# Editing a minibinder against a DjlA N-terminal domain-containing protein

The target is a co-chaperone DjlA N-terminal domain-containing protein from Oceanospirillaceae.

Target sequence: MIKALFSKLLAPTEPVQEVDVQLASAVLLVEIMSADHSIDAAEQTALIMVLSKLFAISKSDAETLMAEASAKAKDSVDLFRFTEAVHKRFSEAQKFQLIVGLWAVAYASNGLDKYEEHMIRRISDLLYIPHGEFIRAKLIAREQA

Starting binder: SEEEEIEEAFEELVEEYLRKRKDEKDADYLFRYFKLDVYYFLRERGLKPENAAEVFEEFARLYKQ

A model of the two together, with the target as the first chain:
Amino acid sequence: MIKALFSKLLAPTEPVQEVDVQLASAVLLVEIMSADHSIDAAEQTALIMVLSKLFAISKSDAETLMAEASAKAKDSVDLFRFTEAVHKRFSEAQKFQLIVGLWAVAYASNGLDKYEEHMIRRISDLLYIPHGEFIRAKLIAREQA
Amino acid sequence: SEEEEIEEAFEELVEEYLRKRKDEKDADYLFRYFKLDVYYFLRERGLKPENAAEVFEEFARLYKQ
């Protein structure tokens, strides 16, 4: 019953443990990728490039981070701590570059679908990104695709 | 009451996603978007998102029906 869901939403819990911001960013990027439980080559390449650029790390290190994030995304049912870690630790410029990265991954495969755009919008909202910046990031990523 | 209004809004959110299940071939995408909408729902209303994990487990059971 849907009312039982609401009651669980309000129950008291303990505070969420902190998460490393590089891992949190990588998990958010993985969440944009296809729901078919596999990362296609175009999406994988885009994600590695985004991580390499965002954190100034090697392709090999970005591949390792992507693998860790993929495993964490399968185990995690609570994306809030990942968005919270990004919000608390990233500057506005870093948040913007992450949003550009989310769009870049979304554009990498067979084009953008409505659910990917919706997910990027919600992540942006949770990071307090103004709508104008959300659109600007989309345009930048589209031009670079 | 305020709590009743919040509950009704949450029920509408859940029902919207259950309705989309019938039309959407990519169920895993739809569930992932539901999770983010729940976090946003909580944020806008000053509610704690730490309880969302149990909500997602119960929603997954409803979704598969």

All structures and outcomes here are computed predictions, and no affinity has been measured.

## Y39W

According to the structural model, Y39W leaves binding about the same, so the starting design remains the current lead. In binder helix 2, Y39 touches target D78, L79, F80 and L126, and hydrogen bonds to D78 and the backbone of V77 and L79. Tryptophan keeps only the contacts with F80 and L126. The hydrogen bonds appear dispensable, although new contacts from binder E50 may offset their loss.

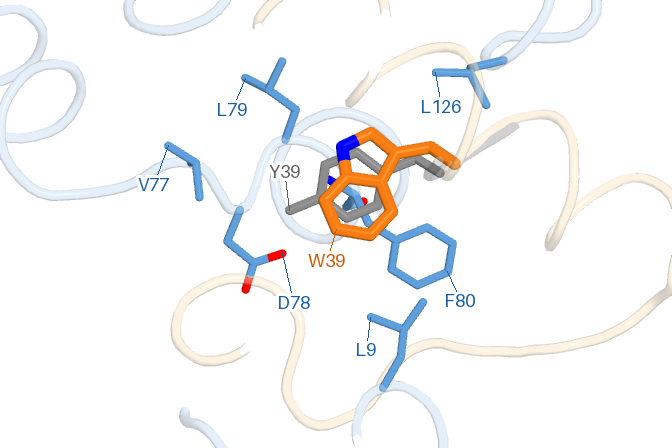
Y39W beside target V77, D78, L79, F80 and L126, with the old side chain gray, the new one orange and target residues blue. In every panel, a dashed line is a polar contact in that particular model; the text counts only contacts that most of the models share.

## P49A

When P49A is applied, the predicted binding holds steady, and the edit is not kept. P49, in the loop between binder helices 2 and 3, rests against target F80, whereas alanine touches target L9. One small hydrophobic contact replaces another, which may explain the even result.

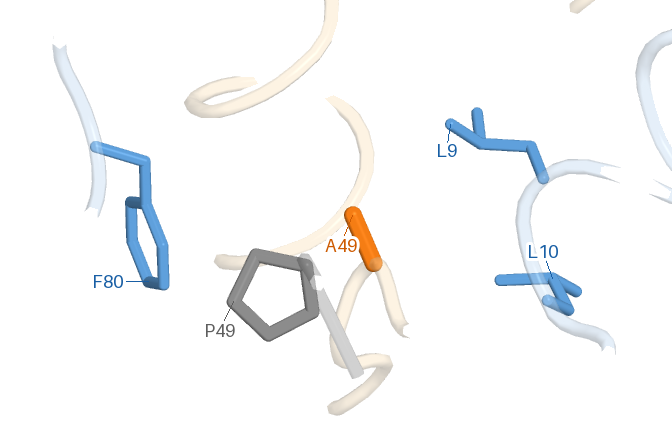
P49A with target L9, L10 and F80.

## L36A

The L36A variant is predicted to bind no differently, and the current lead stands. L36 extends from binder helix 2 to target L79, M119, R122 and I123. Alanine still touches M119 and R122 but no longer reaches the other two. Removing hydrophobic contact usually carries a cost, and the contacts do not explain why none shows here.

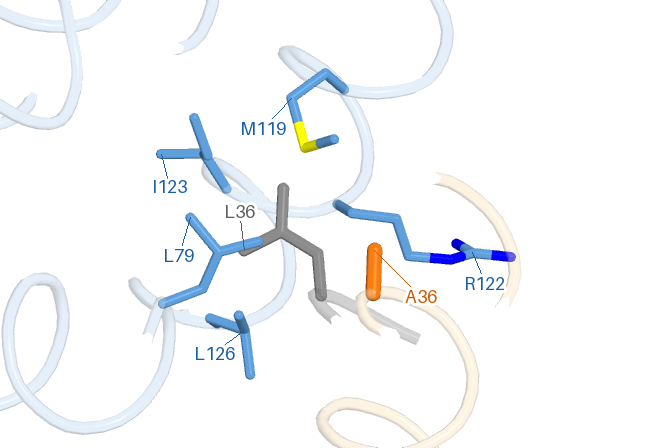
L36A with target L79, M119, R122, I123 and L126.

## E54P

In the model, E54P has little effect on binding and is set aside. Glutamate and proline both touch target K8 from this position early in binder helix 3. Proline is often tolerated near the start of a helix, and the acidic side chain seems unnecessary.

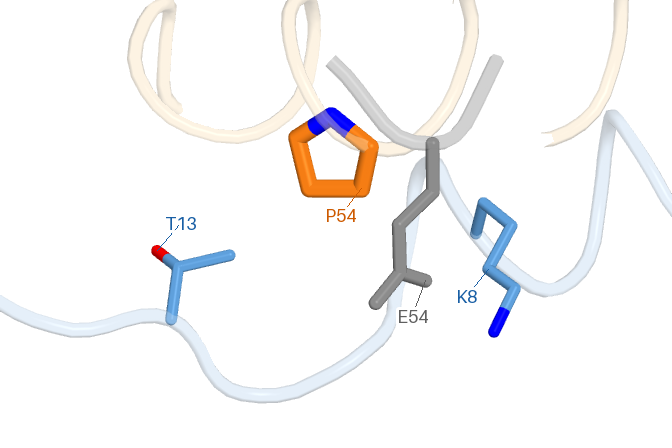
E54P with target K8 and T13.

## N51L

With N51L, binding is expected to stay much as it is, so the edit is dropped. N51, in the binder loop before helix 3, touches target L9, A11 and T13 and hydrogen bonds to the A11 backbone. Leucine cannot make that bond but stays against L9 and T13. Its nonpolar surface may make up the difference.

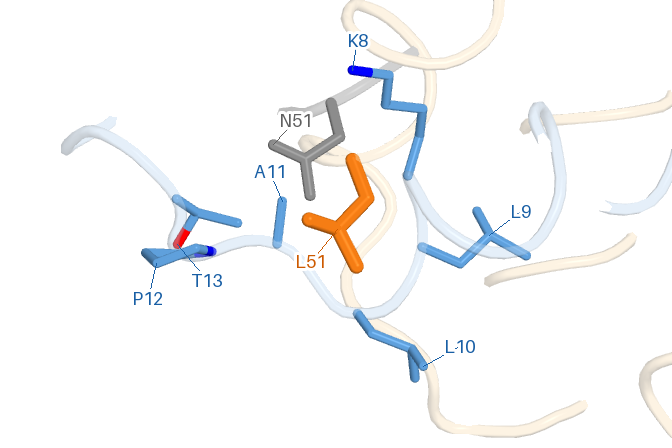
N51L with target K8, L9, A11 and T13.

## E3K and K48G

The variant combining E3K and K48G shows no real change in predicted binding, and neither edit is kept. In binder helix 1, E3 only grazes target F6 and L10, while lysine settles against F6. Binder loop position 48 hardly reaches target L9 as either lysine or glycine. Both original residues are peripheral, which fits the result.

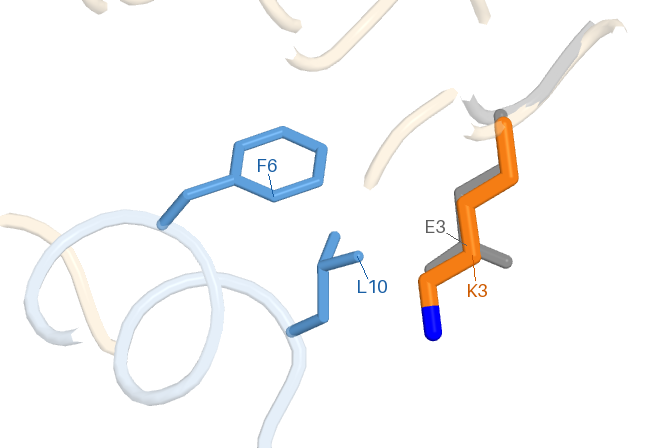
E3K with target F6 and L10.

## E54R

According to the model, E54R leaves binding essentially unaffected, and the current lead stays. Arginine in binder helix 3 gives up the contact with target K8 and hydrogen bonds to the backbone of target P12. With glutamate, proline and arginine all faring alike, position 54 looks permissive.

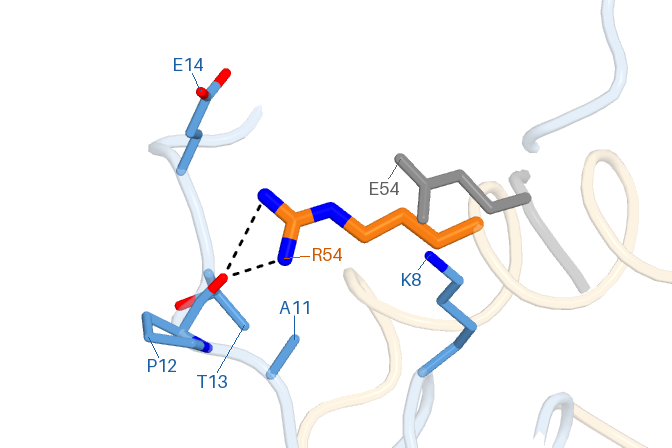
E54R with target K8 and P12.

## D26W

When D26W is applied, predicted binding remains about level, and the edit is not carried forward. D26, in the loop before binder helix 2, only brushes target A35. Tryptophan lies against target Y115, but binder E24 loses its contact and hydrogen bond with that same tyrosine. The gain and loss may cancel.

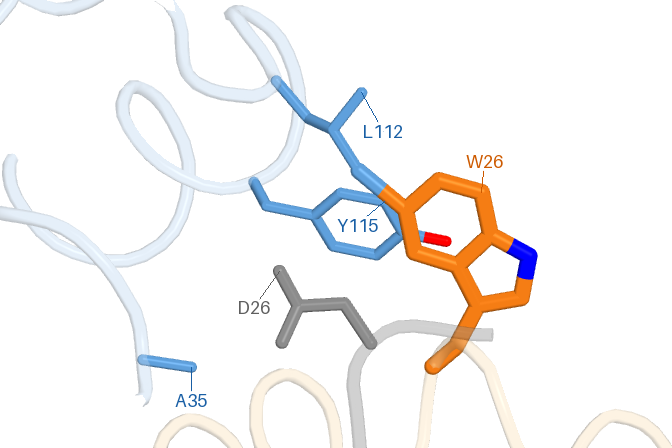
D26W with target A35 and Y115.

## R32D

The R32D variant is predicted to bind worse and is discarded. From binder helix 2, R32 hydrogen bonds to the backbone of target E31 and S34 and touches M119. With aspartate, the model cannot place the binder reliably, so its new contacts are unknown. Aspartate cannot donate those hydrogen bonds, and its negative charge probably sits poorly near target E31.

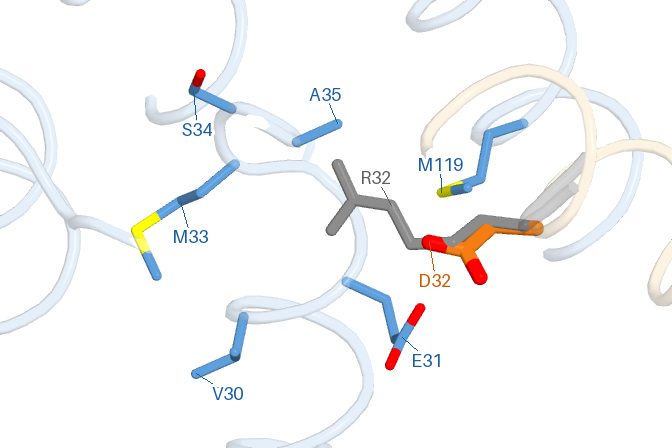
R32D laid onto the earlier design's pose, with target E31, S34 and M119.

## E3L and L36F

Together, E3L and L36F increase predicted binding, and this variant becomes the current lead. In binder helix 1, leucine turns a glancing contact with target F6 into a fuller one. In helix 2, F36 keeps the leucine's contacts with target L79, M119, R122 and I123 and also reaches L28 and L126.

The ring plausibly fills this largely hydrophobic site better, even though shrinking the residue to alanine had little effect. Neither edit is tested alone, so the credit cannot be assigned to either.

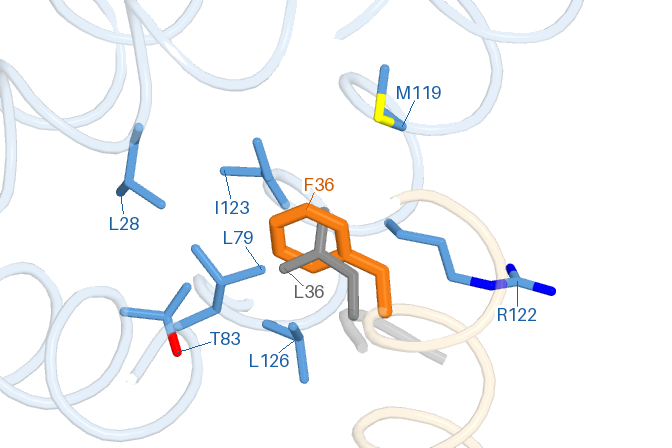
L36F with target L28, L79, M119, R122, I123 and L126.

## A52F and E58V

With A52F and E58V, binding is expected to weaken, so both edits are dropped. Both lie in binder helix 3. F52 presses against target L9, which alanine scarcely reaches. V58 keeps the contact with target L5 but loses the glutamate's salt bridge to target K8. Binder Y39 also comes away from target L79. The lost charge pair or a shift caused by the larger ring could be responsible, and this variant does not separate them.

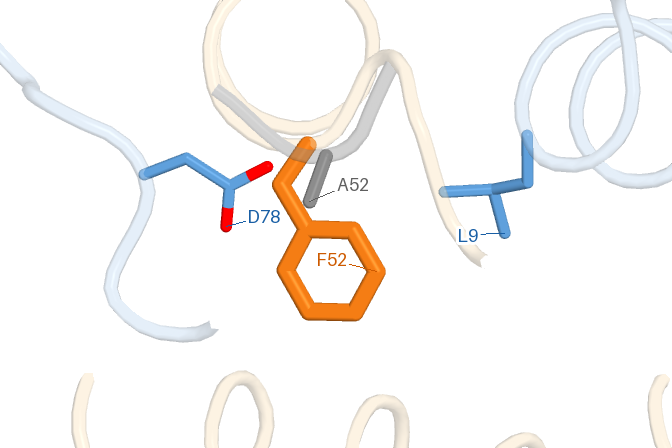
A52F with target L9 and D78.

## Y33V

The Y33V variant is predicted to bind better and takes over as the current lead. Y33, in binder helix 2, touches target Y115 and H118 and hydrogen bonds to H118. Valine loses the bond but keeps both contacts and adds target M119. A compact nonpolar side chain may fit this face of the target helix more closely than a long aromatic one.

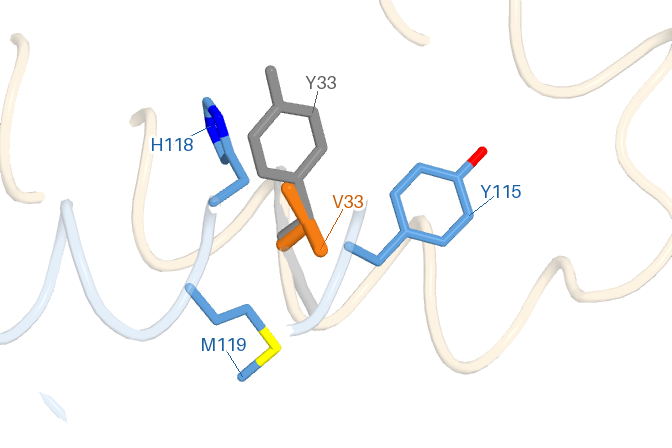
Y33V with target Y115, H118 and M119.

## Y39L

According to the structural model, Y39L increases binding, and it is carried into the current lead. Leucine keeps the tyrosine's contacts with target L79, F80 and L126 while losing its hydrogen bond to the L79 backbone. Nearby, binder K35 gains a hydrogen bond to the backbone of target S76.

These hydrophobic target residues may suit a medium-sized aliphatic side chain best. That would fit the lack of gain from the bulkier tryptophan, though it was tried in the starting design.

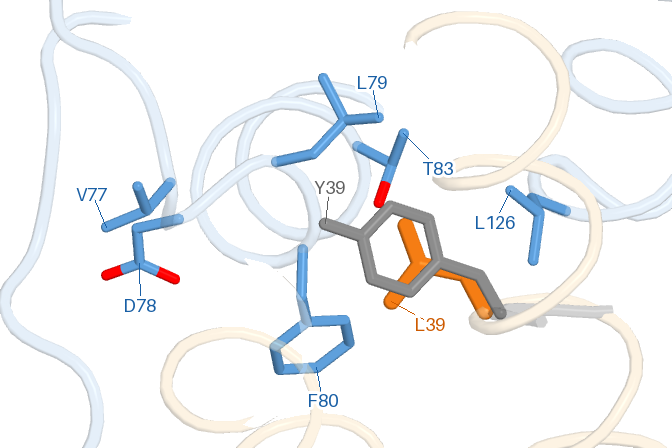
Y39L with target L79, F80 and L126.

## R32Q

When R32Q is applied, predicted binding weakens, and arginine is retained. In the current lead, binder R32 hydrogen bonds to the backbone of target E31, M33 and S34. Glutamine hydrogen bonds to E31 and touches target A35 and M119, but loses those backbone bonds. Along with R32D, this suggests the site favors a long, positively charged hydrogen bond donor.

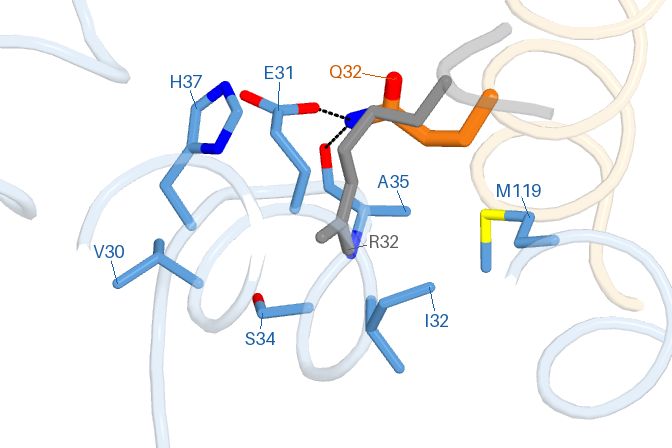
R32Q with target E31, S34, A35 and M119.

## Y40R and E57I

The variant with Y40R and E57I is predicted to bind far worse, and neither edit is kept. In binder helix 2, Y40 lies against target R122 and D125. Arginine forms a salt bridge with D125 but brings its positive charge close to R122. In helix 3, isoleucine contacts target V77, which E57 only skims. Charge repulsion and loss of the ring are plausible causes, but E57I cannot be ruled out.

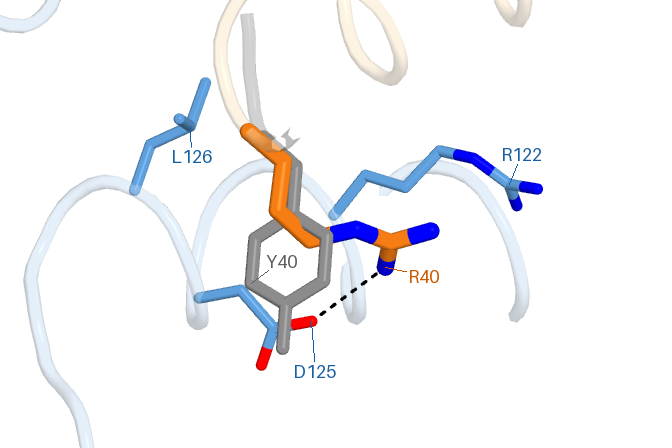
Y40R with target R122, D125 and L126.

## E7Y

In the model, E7Y leaves binding about where it is, so the current lead is unchanged. E7, in binder helix 1, touches target K3 and F6. Tyrosine keeps both and adds target I2, while binder F10 loses contact with target L5. Extra aromatic surface here seems to bring no net benefit.

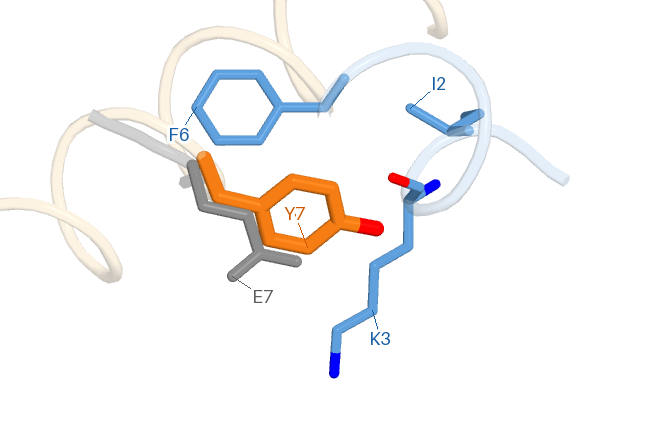
E7Y with target I2, K3 and F6.

## Y29K

With Y29K, binding is expected to strengthen, and this variant becomes the current lead. Early in binder helix 2, Y29 touches target I32, Y115, E116 and M119 and hydrogen bonds to the I32 backbone. Lysine stays against Y115 and forms salt bridges with target D113 and E116. Matching this acidic patch apparently outweighs the loss of the ring's broader contact.

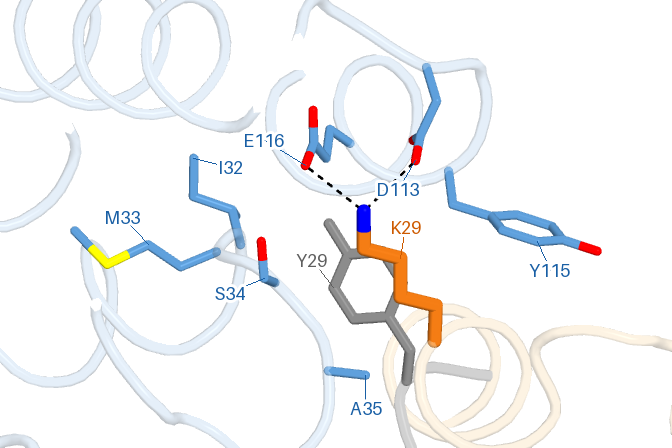
Y29K with target I32, D113, Y115 and E116.

## R32K

The R32K variant is predicted to bind about equally well, and the current lead keeps its arginine. Lysine preserves the hydrogen bonds to the backbone of target E31 and S34, loses the one to M33, and forms a salt bridge with E31. Since aspartate and glutamine both fare worse, positive charge with enough reach appears to be what binder position 32 needs.

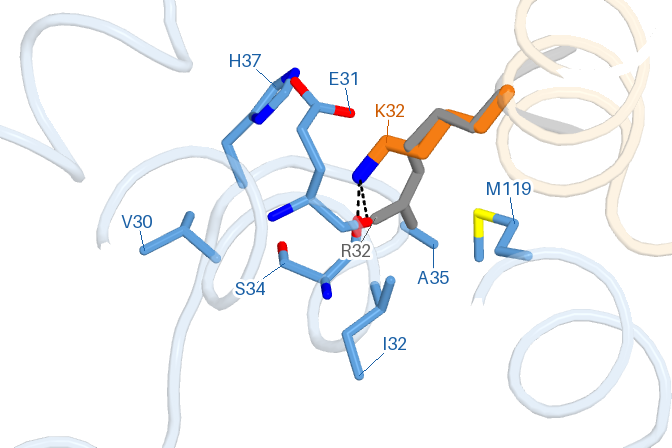
R32K with target E31, S34 and M119.

## The resulting design

The best design overall carries E3L, Y29K, Y33V, L36F and Y39L. Its predicted binding is far better than that of the starting design, and its interface is modelled with confidence.

Final binder: SELEEIEEAFEELVEEYLRKRKDEKDADKLFRVFKFDVLYFLRERGLKPENAAEVFEEFARLYKQ

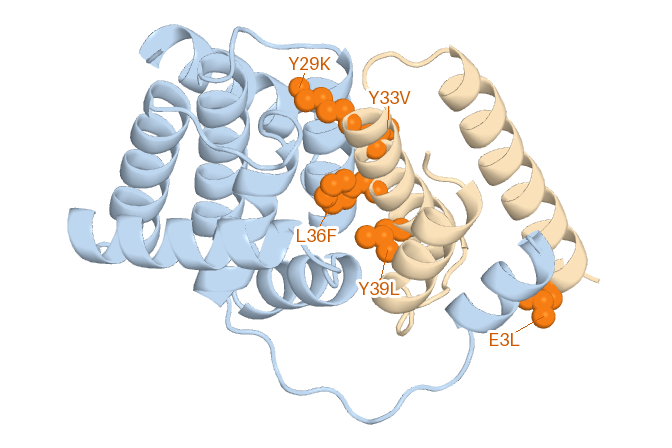
The whole final complex, with the target pale blue, the binder pale orange and side chains that differ from the start as orange spheres.

## What this target wants from a binder

The predictions favor a binder whose helix 2 presents positive charge at its start and well-fitted hydrophobic residues along its middle. Position 29 does well with lysine facing target D113 and E116. Position 32 favors arginine or lysine against target E31 and the neighboring backbone. Compact valine suits position 33, beside target Y115, H118 and M119, and leucine suits position 39, against target L79, F80 and L126. Phenylalanine at 36 reaches target L28, L79, M119 and I123, although its benefit is seen only together with leucine at 3.

Further along the same face, binder D37 pairs with target R122, Y40 lies over target R122 and D125, and R43 meets target Y128. Binder helices 1 and 3 cover the target's hydrophobic N-terminal helix through residues such as F10 and V55. These contacts persist in the final model, but none is tested by a lone edit.

The predictions argue against aspartate or glutamine at binder position 32, and against the pairs Y40R with E57I and A52F with E58V. Until those pairs are separated, the cautious choice is to keep Y40 and E58 and to avoid placing positive charge beside target R122. The edits tried at binder positions 7, 26, 49, 51 and 54 make little predicted difference, so a new contact at the edge of the interface is not in itself a reason to expect tighter binding.